Researcher: The target is the NIF system FeS cluster assembly NifU N-terminal domain-containing protein from unclassified Candidatus Bathyarchaeota.

Target sequence: MYNERVLEHYHNPKNVGEIKNADGVGIYMSGSCGDITKFWIKVDQEKIIDAKYMTQGCAASIACGSALTELIKNKTIDEALKLTKNDLLTVLEGLPEPKVHCSMLADDALKDAIRDYLTRNNLPVPKELVKKHEELMPQIRELEKKGYLLI

Starting minibinder: SKRLLRRVKRAVKEFAREENVKVSILKGGKYVTAPSAFRRLKRFLKRKFGDRVVFAVSPYDPEVAEPDPGEEIPEELASPDNIIVHVIDALDNQ

Predicted complex (target, then binder):
């Protein structure tokens, strides 16, 4: 089912954890499967110099976070905003069709971290990122209240 | 590092014994246990190892669950209702 590229990232994931004093912190939950990813970025001179993630999700979600954190290091905020799920799927050499949404989850969590960074720095924030965050947070708070948020 | 992961494995066995919790040991610093046990396991390991350990979790999946040599996964743990916990050395995580 999973190819060698995905299994390597699953068994030896890169950048798992959080960043103390991060410049941006994001979270996203898949509406279809309930997988959750949190994302931390450290920014210097408009570039992402460090990134870490935590995930509560299938092997593909762990692998996507590992690959995405590597892919965005030393990219500018603008370059990271332009990344797509297809860029991540290319690095992983594909995912099984039922797991393709995991690349969207990782990308959305990263963009939520960028939303947080831009907000903290009084920089223009794409309206769609603000809207996604506001729509998501009631669902996240519900999961926390029920004790289902393990990360 | 292999030394940290050995210490973590010993600590997980201690936790399982003291808390009367079922834990199976997988290769590479991974463990199978119930979601209800994870919060206590995480707290226990954070107390012992601080920021050196970080965690990822996924539902149990037999396709990726590889027992450590001499270990097995009991039937009651081999279920998608349980989780695989990755315990990762933060210094090897880069």
């Amino acid at each position: 089912m999973y190819n060698e590229r995905v299994l390597e990232h699953y068994h030896n994931p890169k950048n798992v954890g959080e960043i103390k004093n991060a410049d941006g912190v994001g979270i996203y939950m898949s509406g279809s499967c309930g997988d959750i990813t949190k994302f931390w970025i450290k920014v210097d001179q408009e570039k992402i110099i460090d990134a870490k993630y935590m995930t509560q999700g299938c092997a593909a979600s762990i692998a996507c976070g590992s690959a995405l954190t590597e892919l965005i290091k030393n990219k500018t905020i603008d370059e990271a905003l332009k990344l797509t799920k297809n860029d991540l799927l290319t690095v992983l050499e594909g995912l099984p069709e039922p797991k393709v949404h995991c690349s969207m989850l990782a990308d959305d969590a990263l963009k939520d971290a960028i939303r947080d960074y831009l907000t903290r720095n009084n920089l223009p924030v794409p309206k769609e990122l603000v809207k996604k965050h506001e729509e998501l947070m009631p669902q996240i708070r519900e999961l926390e209240k029920k004790g289902y948020l393990l990360i | 590092s292999k030394r940290l992961l050995r210490r973590v494995k010993r600590a997980v066995k201690e936790f399982a014994r003291e808390e009367n919790v079922k834990v199976s040991i997988l290769k590479g610093g991974k463990y199978v246990t119930a979601p209800s046990a994870f919060r206590r396991l995480k707290r226990f390991l954070k107390r012992k190892f601080g920021d050196r350990v970080v965690f990822a979790v996924s539902p149990y999946d037999p396709e990726v669950a590889e027992p450590d040599p001499g270990e097995e996964i009991p039937e009651e743990l081999a279920s998608p209702d349980n989780i695989i916990v990755h315990v990762i050395d933060a210094l090897d995580n880069q």

Modeller: All structures and binding effects discussed here are predicted rather than measured.

Researcher: Which direction does affinity move with p.Ala56Lys?

Modeller: Sharply downward, in the prediction. Ala56, on binder strand 3, grazes target Val16, Thr55 and Ile62. Lysine leaves no reliable binding pose, perhaps because a long, charged side chain fits poorly in this largely nonpolar spot.

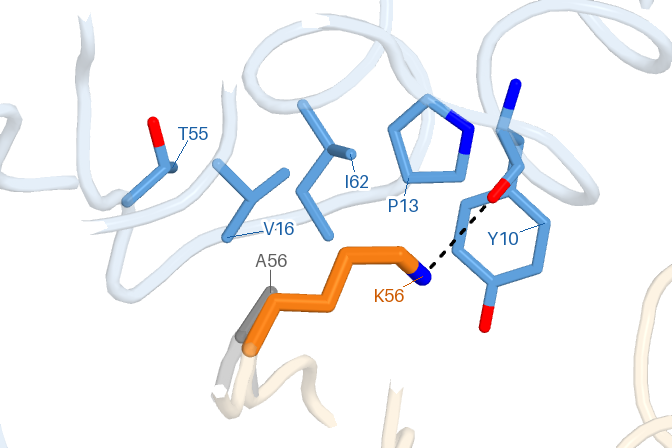
Change p.Ala56Lys, with the old side chain gray, the new one orange, and target Tyr10, Pro13, Val16, Thr55 and Ile62 blue. Throughout, dashed lines are the polar contacts of just the one model drawn; the discussion ignores those that don't recur across predictions.

Researcher: Does p.Phe55Trp + p.Glu63Pro + p.Ile88Glu undermine what the parent sequence does well?

Modeller: Yes, predicted binding falls. On strand 3, Trp55 gains packing with target Met54 and a hydrogen bond to the Leu150 backbone. On strand 4, Glu88 still meets target Val16, but loop residue Pro63 loses glutamate's hold on target Met1. No single change can be blamed.

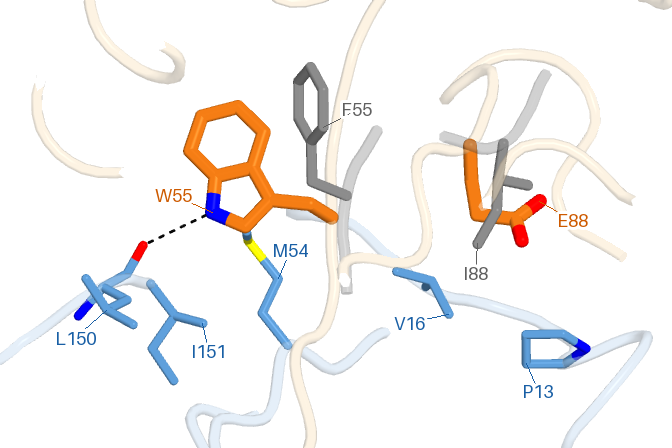
Changes p.Phe55Trp + p.Ile88Glu with target Pro13, Val16, Met54, Leu150 and Ile151.

Researcher: What does p.Ile88Leu do to the strength of the complex?

Modeller: Nothing notable is predicted, so the parent sequence stays. Leucine keeps the contact with target Val16 and adds Pro13. Either hydrophobic isomer seems to suit this patch.

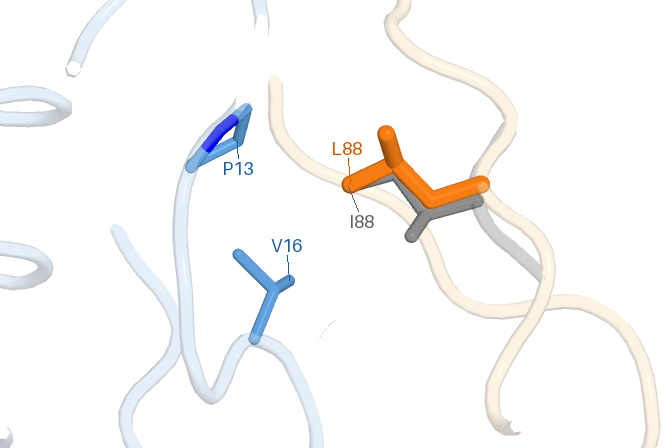
Change p.Ile88Leu with target Pro13 and Val16.

Researcher: Which way does affinity go with p.Val64Tyr?

Modeller: Downward, as modelled. The binder's loop valine rests against target Tyr10, and tyrosine reaches Tyr2 as well. That added contact doesn't explain the decline.

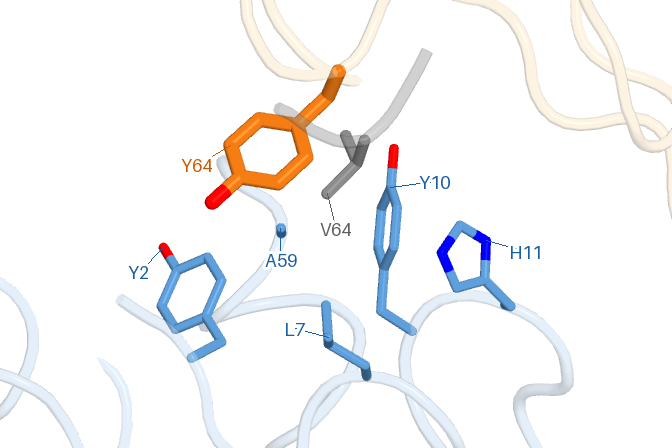
Change p.Val64Tyr with target Tyr2, Leu7, Tyr10, His11 and Ala59.

Researcher: Does p.Ser58Arg undermine the parent sequence?

Modeller: Yes, predicted binding suffers badly. Ser58, on strand 3, sits against target Cys58, whereas the mutant cannot be placed with confidence. Arginine may be too large here.

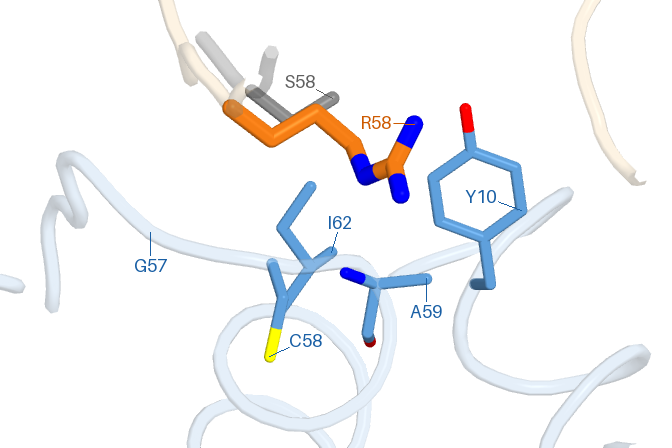
Change p.Ser58Arg with target Tyr10, Gly57, Cys58, Ala59 and Ile62.

Researcher: What does p.Ser58Phe do to the complex?

Modeller: It weakens the modelled complex, though less than arginine does. The ring keeps target Cys58 and adds Tyr10, Gly57 and Ile62, but binder His86 loses its packing against that tyrosine. Both replacements suggest that this position prefers a small side chain.

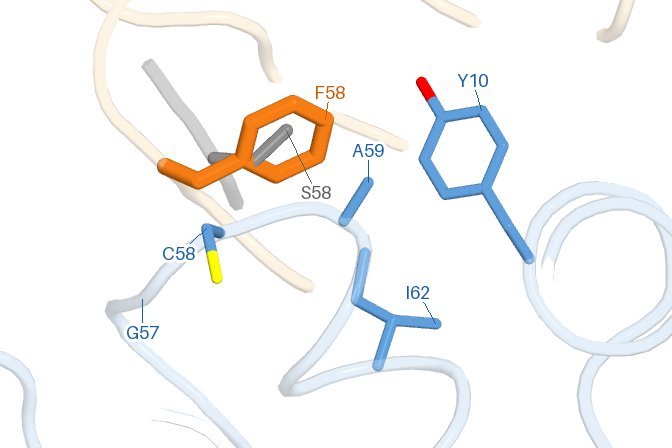
Change p.Ser58Phe with target Tyr10, Gly57, Cys58, Ala59 and Ile62.

Researcher: Where does affinity move with p.Asn93Tyr?

Modeller: Upward, by prediction, and this mutant becomes the parent sequence. The binder's loop asparagine hydrogen-bonds to the backbone of target Asn15 and Val16, whereas tyrosine simply lies against Asn15. Elsewhere, binder Pro35 and Arg39 gain contact with target Leu150, while binder Pro59 eases off target Gly57. The benefit may therefore be indirect.

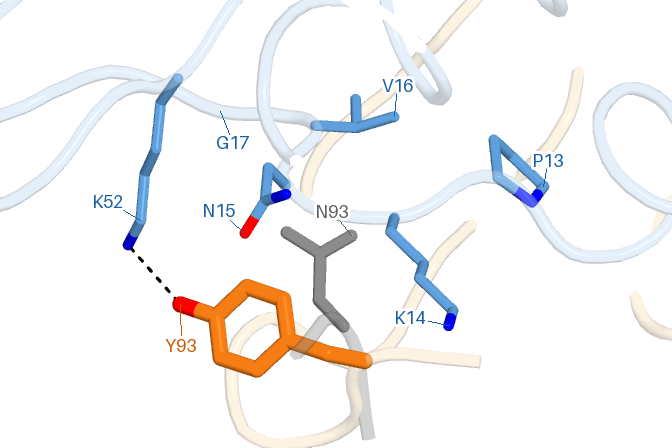
Change p.Asn93Tyr with target Lys14, Asn15 and Val16.

Researcher: Does p.Pro59Arg undermine that parent sequence?

Modeller: No, it builds on its predicted binding and is carried forward. Pro59, on strand 3, only brushes target Gly57 and Cys58. Arginine forms a salt bridge with target Asp35 and a backbone hydrogen bond with Gly57. Unlike proline, it offers a positive charge and a backbone NH, which plausibly outweigh repulsion from nearby target Lys99.

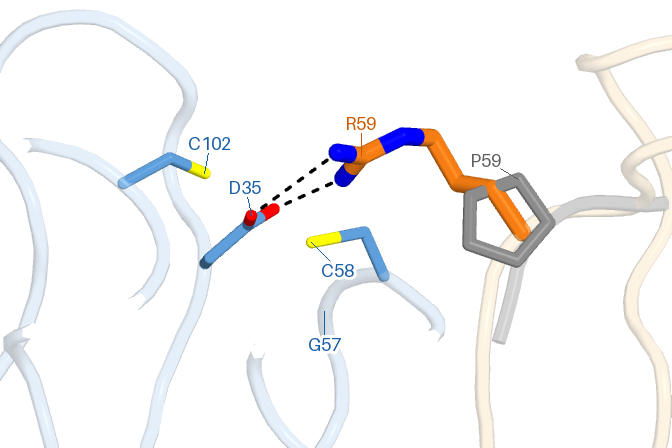
Change p.Pro59Arg with target Asp35, Gly57, Cys58 and Cys102.

Researcher: How does p.Leu5Glu affect the strength of the complex?

Modeller: It is predicted to weaken it greatly. Neither residue, on binder helix 1, keeps contact with the target. Elsewhere, binder Pro35 and Lys42 lose contacts with target Leu150, and binder Arg39 gains a hydrogen bond to target Leu149. These distant shifts give no clear explanation.

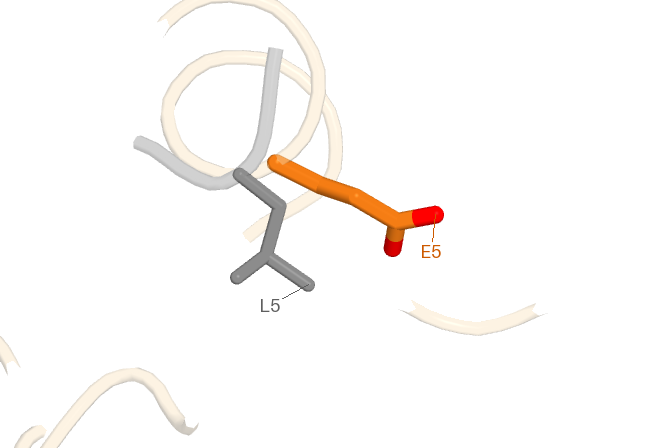
Change p.Leu5Glu, with no target residue near enough to draw.

Researcher: Which direction does affinity take with p.Glu63Ser?

Modeller: Steeply downward, as computed. Glutamate lies against target Met1 and Tyr2 and hydrogen-bonds to the Tyr2 backbone. Serine hardly reaches Tyr2, so it is probably too short to hold the target's N-terminus.

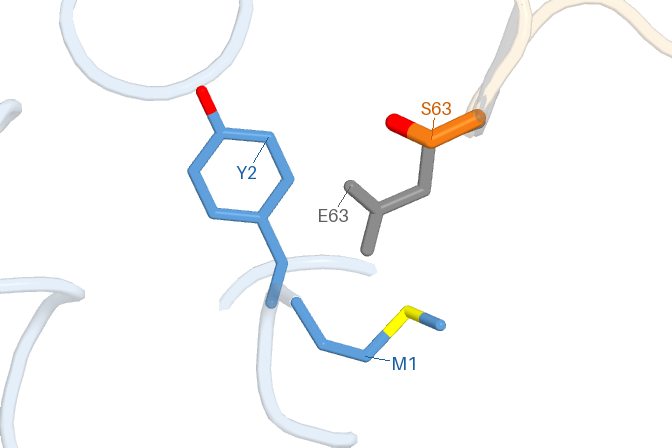
Change p.Glu63Ser with target Met1 and Tyr2.

Researcher: Does p.Leu5Glu + p.Thr33Ile + p.Tyr93Asn undermine the parent sequence?

Modeller: No, predicted binding improves, and all three changes are carried forward. Restored Asn93 gives up tyrosine's packing with target Lys14 but regains hydrogen bonding to the Asn15 backbone. Binder positions 5 and 33, the latter on strand 2, have no lasting target contact before or after. Since p.Leu5Glu does badly alone and p.Tyr93Asn reverses an earlier gain, context seems to matter, and no change earns the credit by itself.

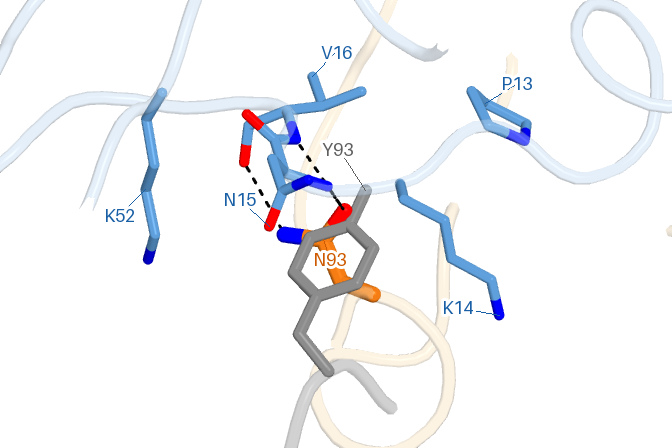
Change p.Tyr93Asn with target Lys14, Asn15 and Val16.

Researcher: What does p.Ile83Val + p.His86Arg + p.Asp92Glu do to the complex?

Modeller: It weakens it greatly in the model. On strand 4, the shorter Val83 nearly loses target Leu150. Arg86 keeps a hydrogen bond to the target Tyr10 backbone, but trades histidine's packing against Tyr10 and Pro13 for contacts with His11. Loop residue Glu92 loses a backbone hydrogen bond to target Lys14. Any of these could contribute.

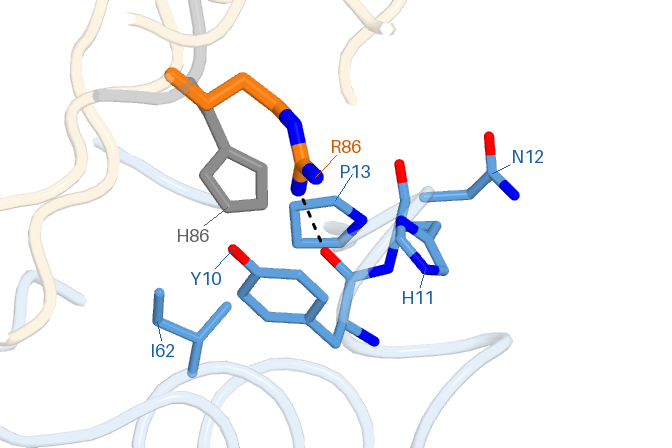
Change p.His86Arg with target Tyr10, His11, Asn12, Pro13 and Ile62.

Researcher: Which way does affinity move with p.Asp92Glu alone?

Modeller: Predicted affinity stays about level, and the parent sequence is kept. The hydrogen bond to target Lys14 fades to a light touch, so it appears dispensable. That points toward binder position 83, 86 or the combination as the previous mutant's problem.

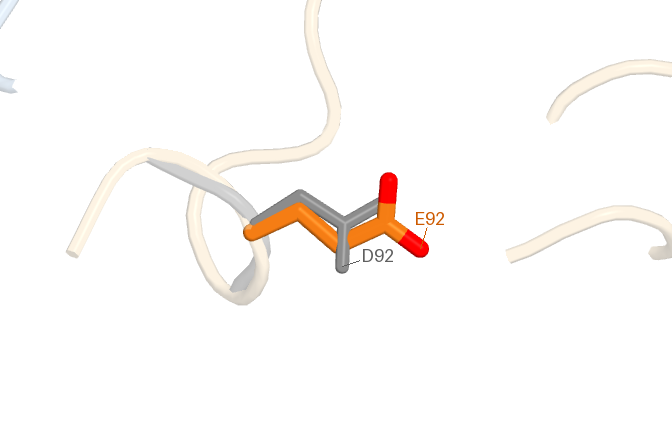
Change p.Asp92Glu, with no target residue near enough to draw.

Researcher: Does p.Val57Asn + p.Glu63Leu + p.Asn93Ile undermine the parent sequence?

Modeller: Yes, predicted binding drops steeply, leaving no dependable pose. In the parent sequence, Val57 on strand 3 skims target Thr55, Ile62, Leu150 and Ile151, while binder Glu63 and Asn93 hydrogen-bond to the target backbone. Leucine and isoleucine side chains cannot make such bonds, a possible cause, though the three effects cannot be separated.

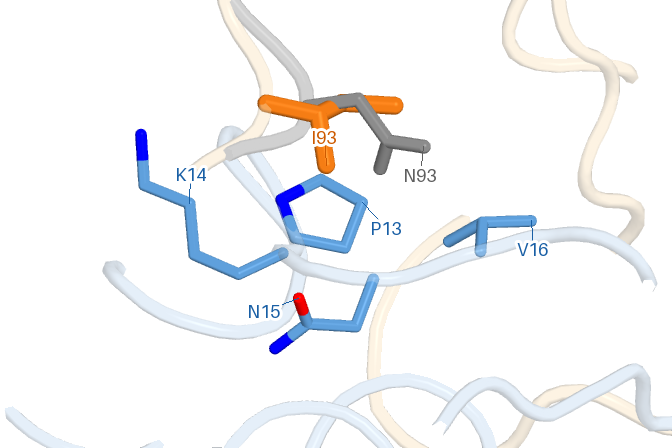
Change p.Asn93Ile, laid onto the parent sequence's pose, with target Pro13, Lys14, Asn15 and Val16.

Researcher: What does p.Val57Ile do to the strength of the complex?

Modeller: Nothing notable, by prediction, so valine stays. Isoleucine fits more closely against target Gln56, Leu150 and Ile151, but binder Ile83 loses its packing with that leucine. The gain and loss may cancel.

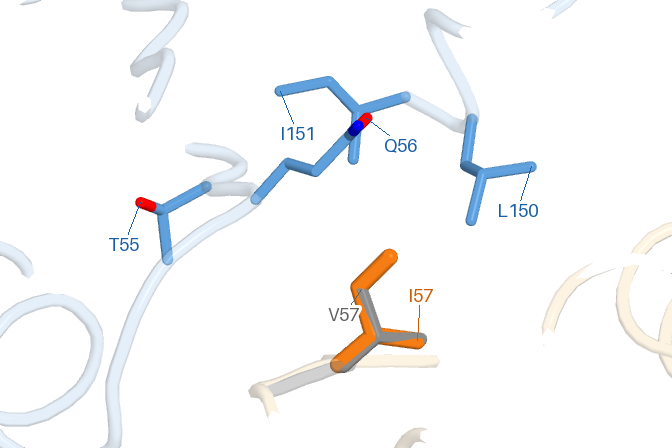
Change p.Val57Ile with target Thr55, Gln56, Leu150 and Ile151.

Researcher: Which design is best overall?

Modeller: The one carrying p.Leu5Glu + p.Thr33Ile + p.Pro59Arg relative to the start. It is predicted to bind far better than the starting design, with a confidently modelled interface.

Its sequence: SKRLERRVKRAVKEFAREENVKVSILKGGKYVIAPSAFRRLKRFLKRKFGDRVVFAVSRYDPEVAEPDPGEEIPEELASPDNIIVHVIDALDNQ

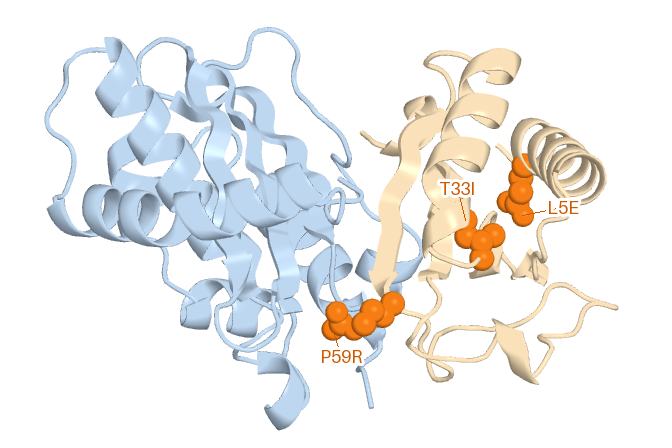
The final complex, with the target pale blue, the binder pale orange and side chains that differ from the start as orange spheres.

Researcher: What does this target want from a binder?

Modeller: The predictions favor arginine at binder position 59, pairing with target Asp35, and glutamate at 63, reaching target Met1 and Tyr2. They favor small side chains at binder positions 56 and 58, valine over tyrosine at 64, and isoleucine or leucine at 88, against target Val16.

The best design also sets binder Phe38 and Ile83 against target Leu150, binder His86 against target Tyr10 and Pro13, and binder Asn93 along target Asn15 and Val16. Evidence for these is less direct, and tyrosine also serves at 93 in another background.

The predictions disfavor bulky residues at 56 or 58 and shortening Glu63. Extra contacts alone do not ensure better predicted binding, and even positions away from the interface need judging in their full sequence context.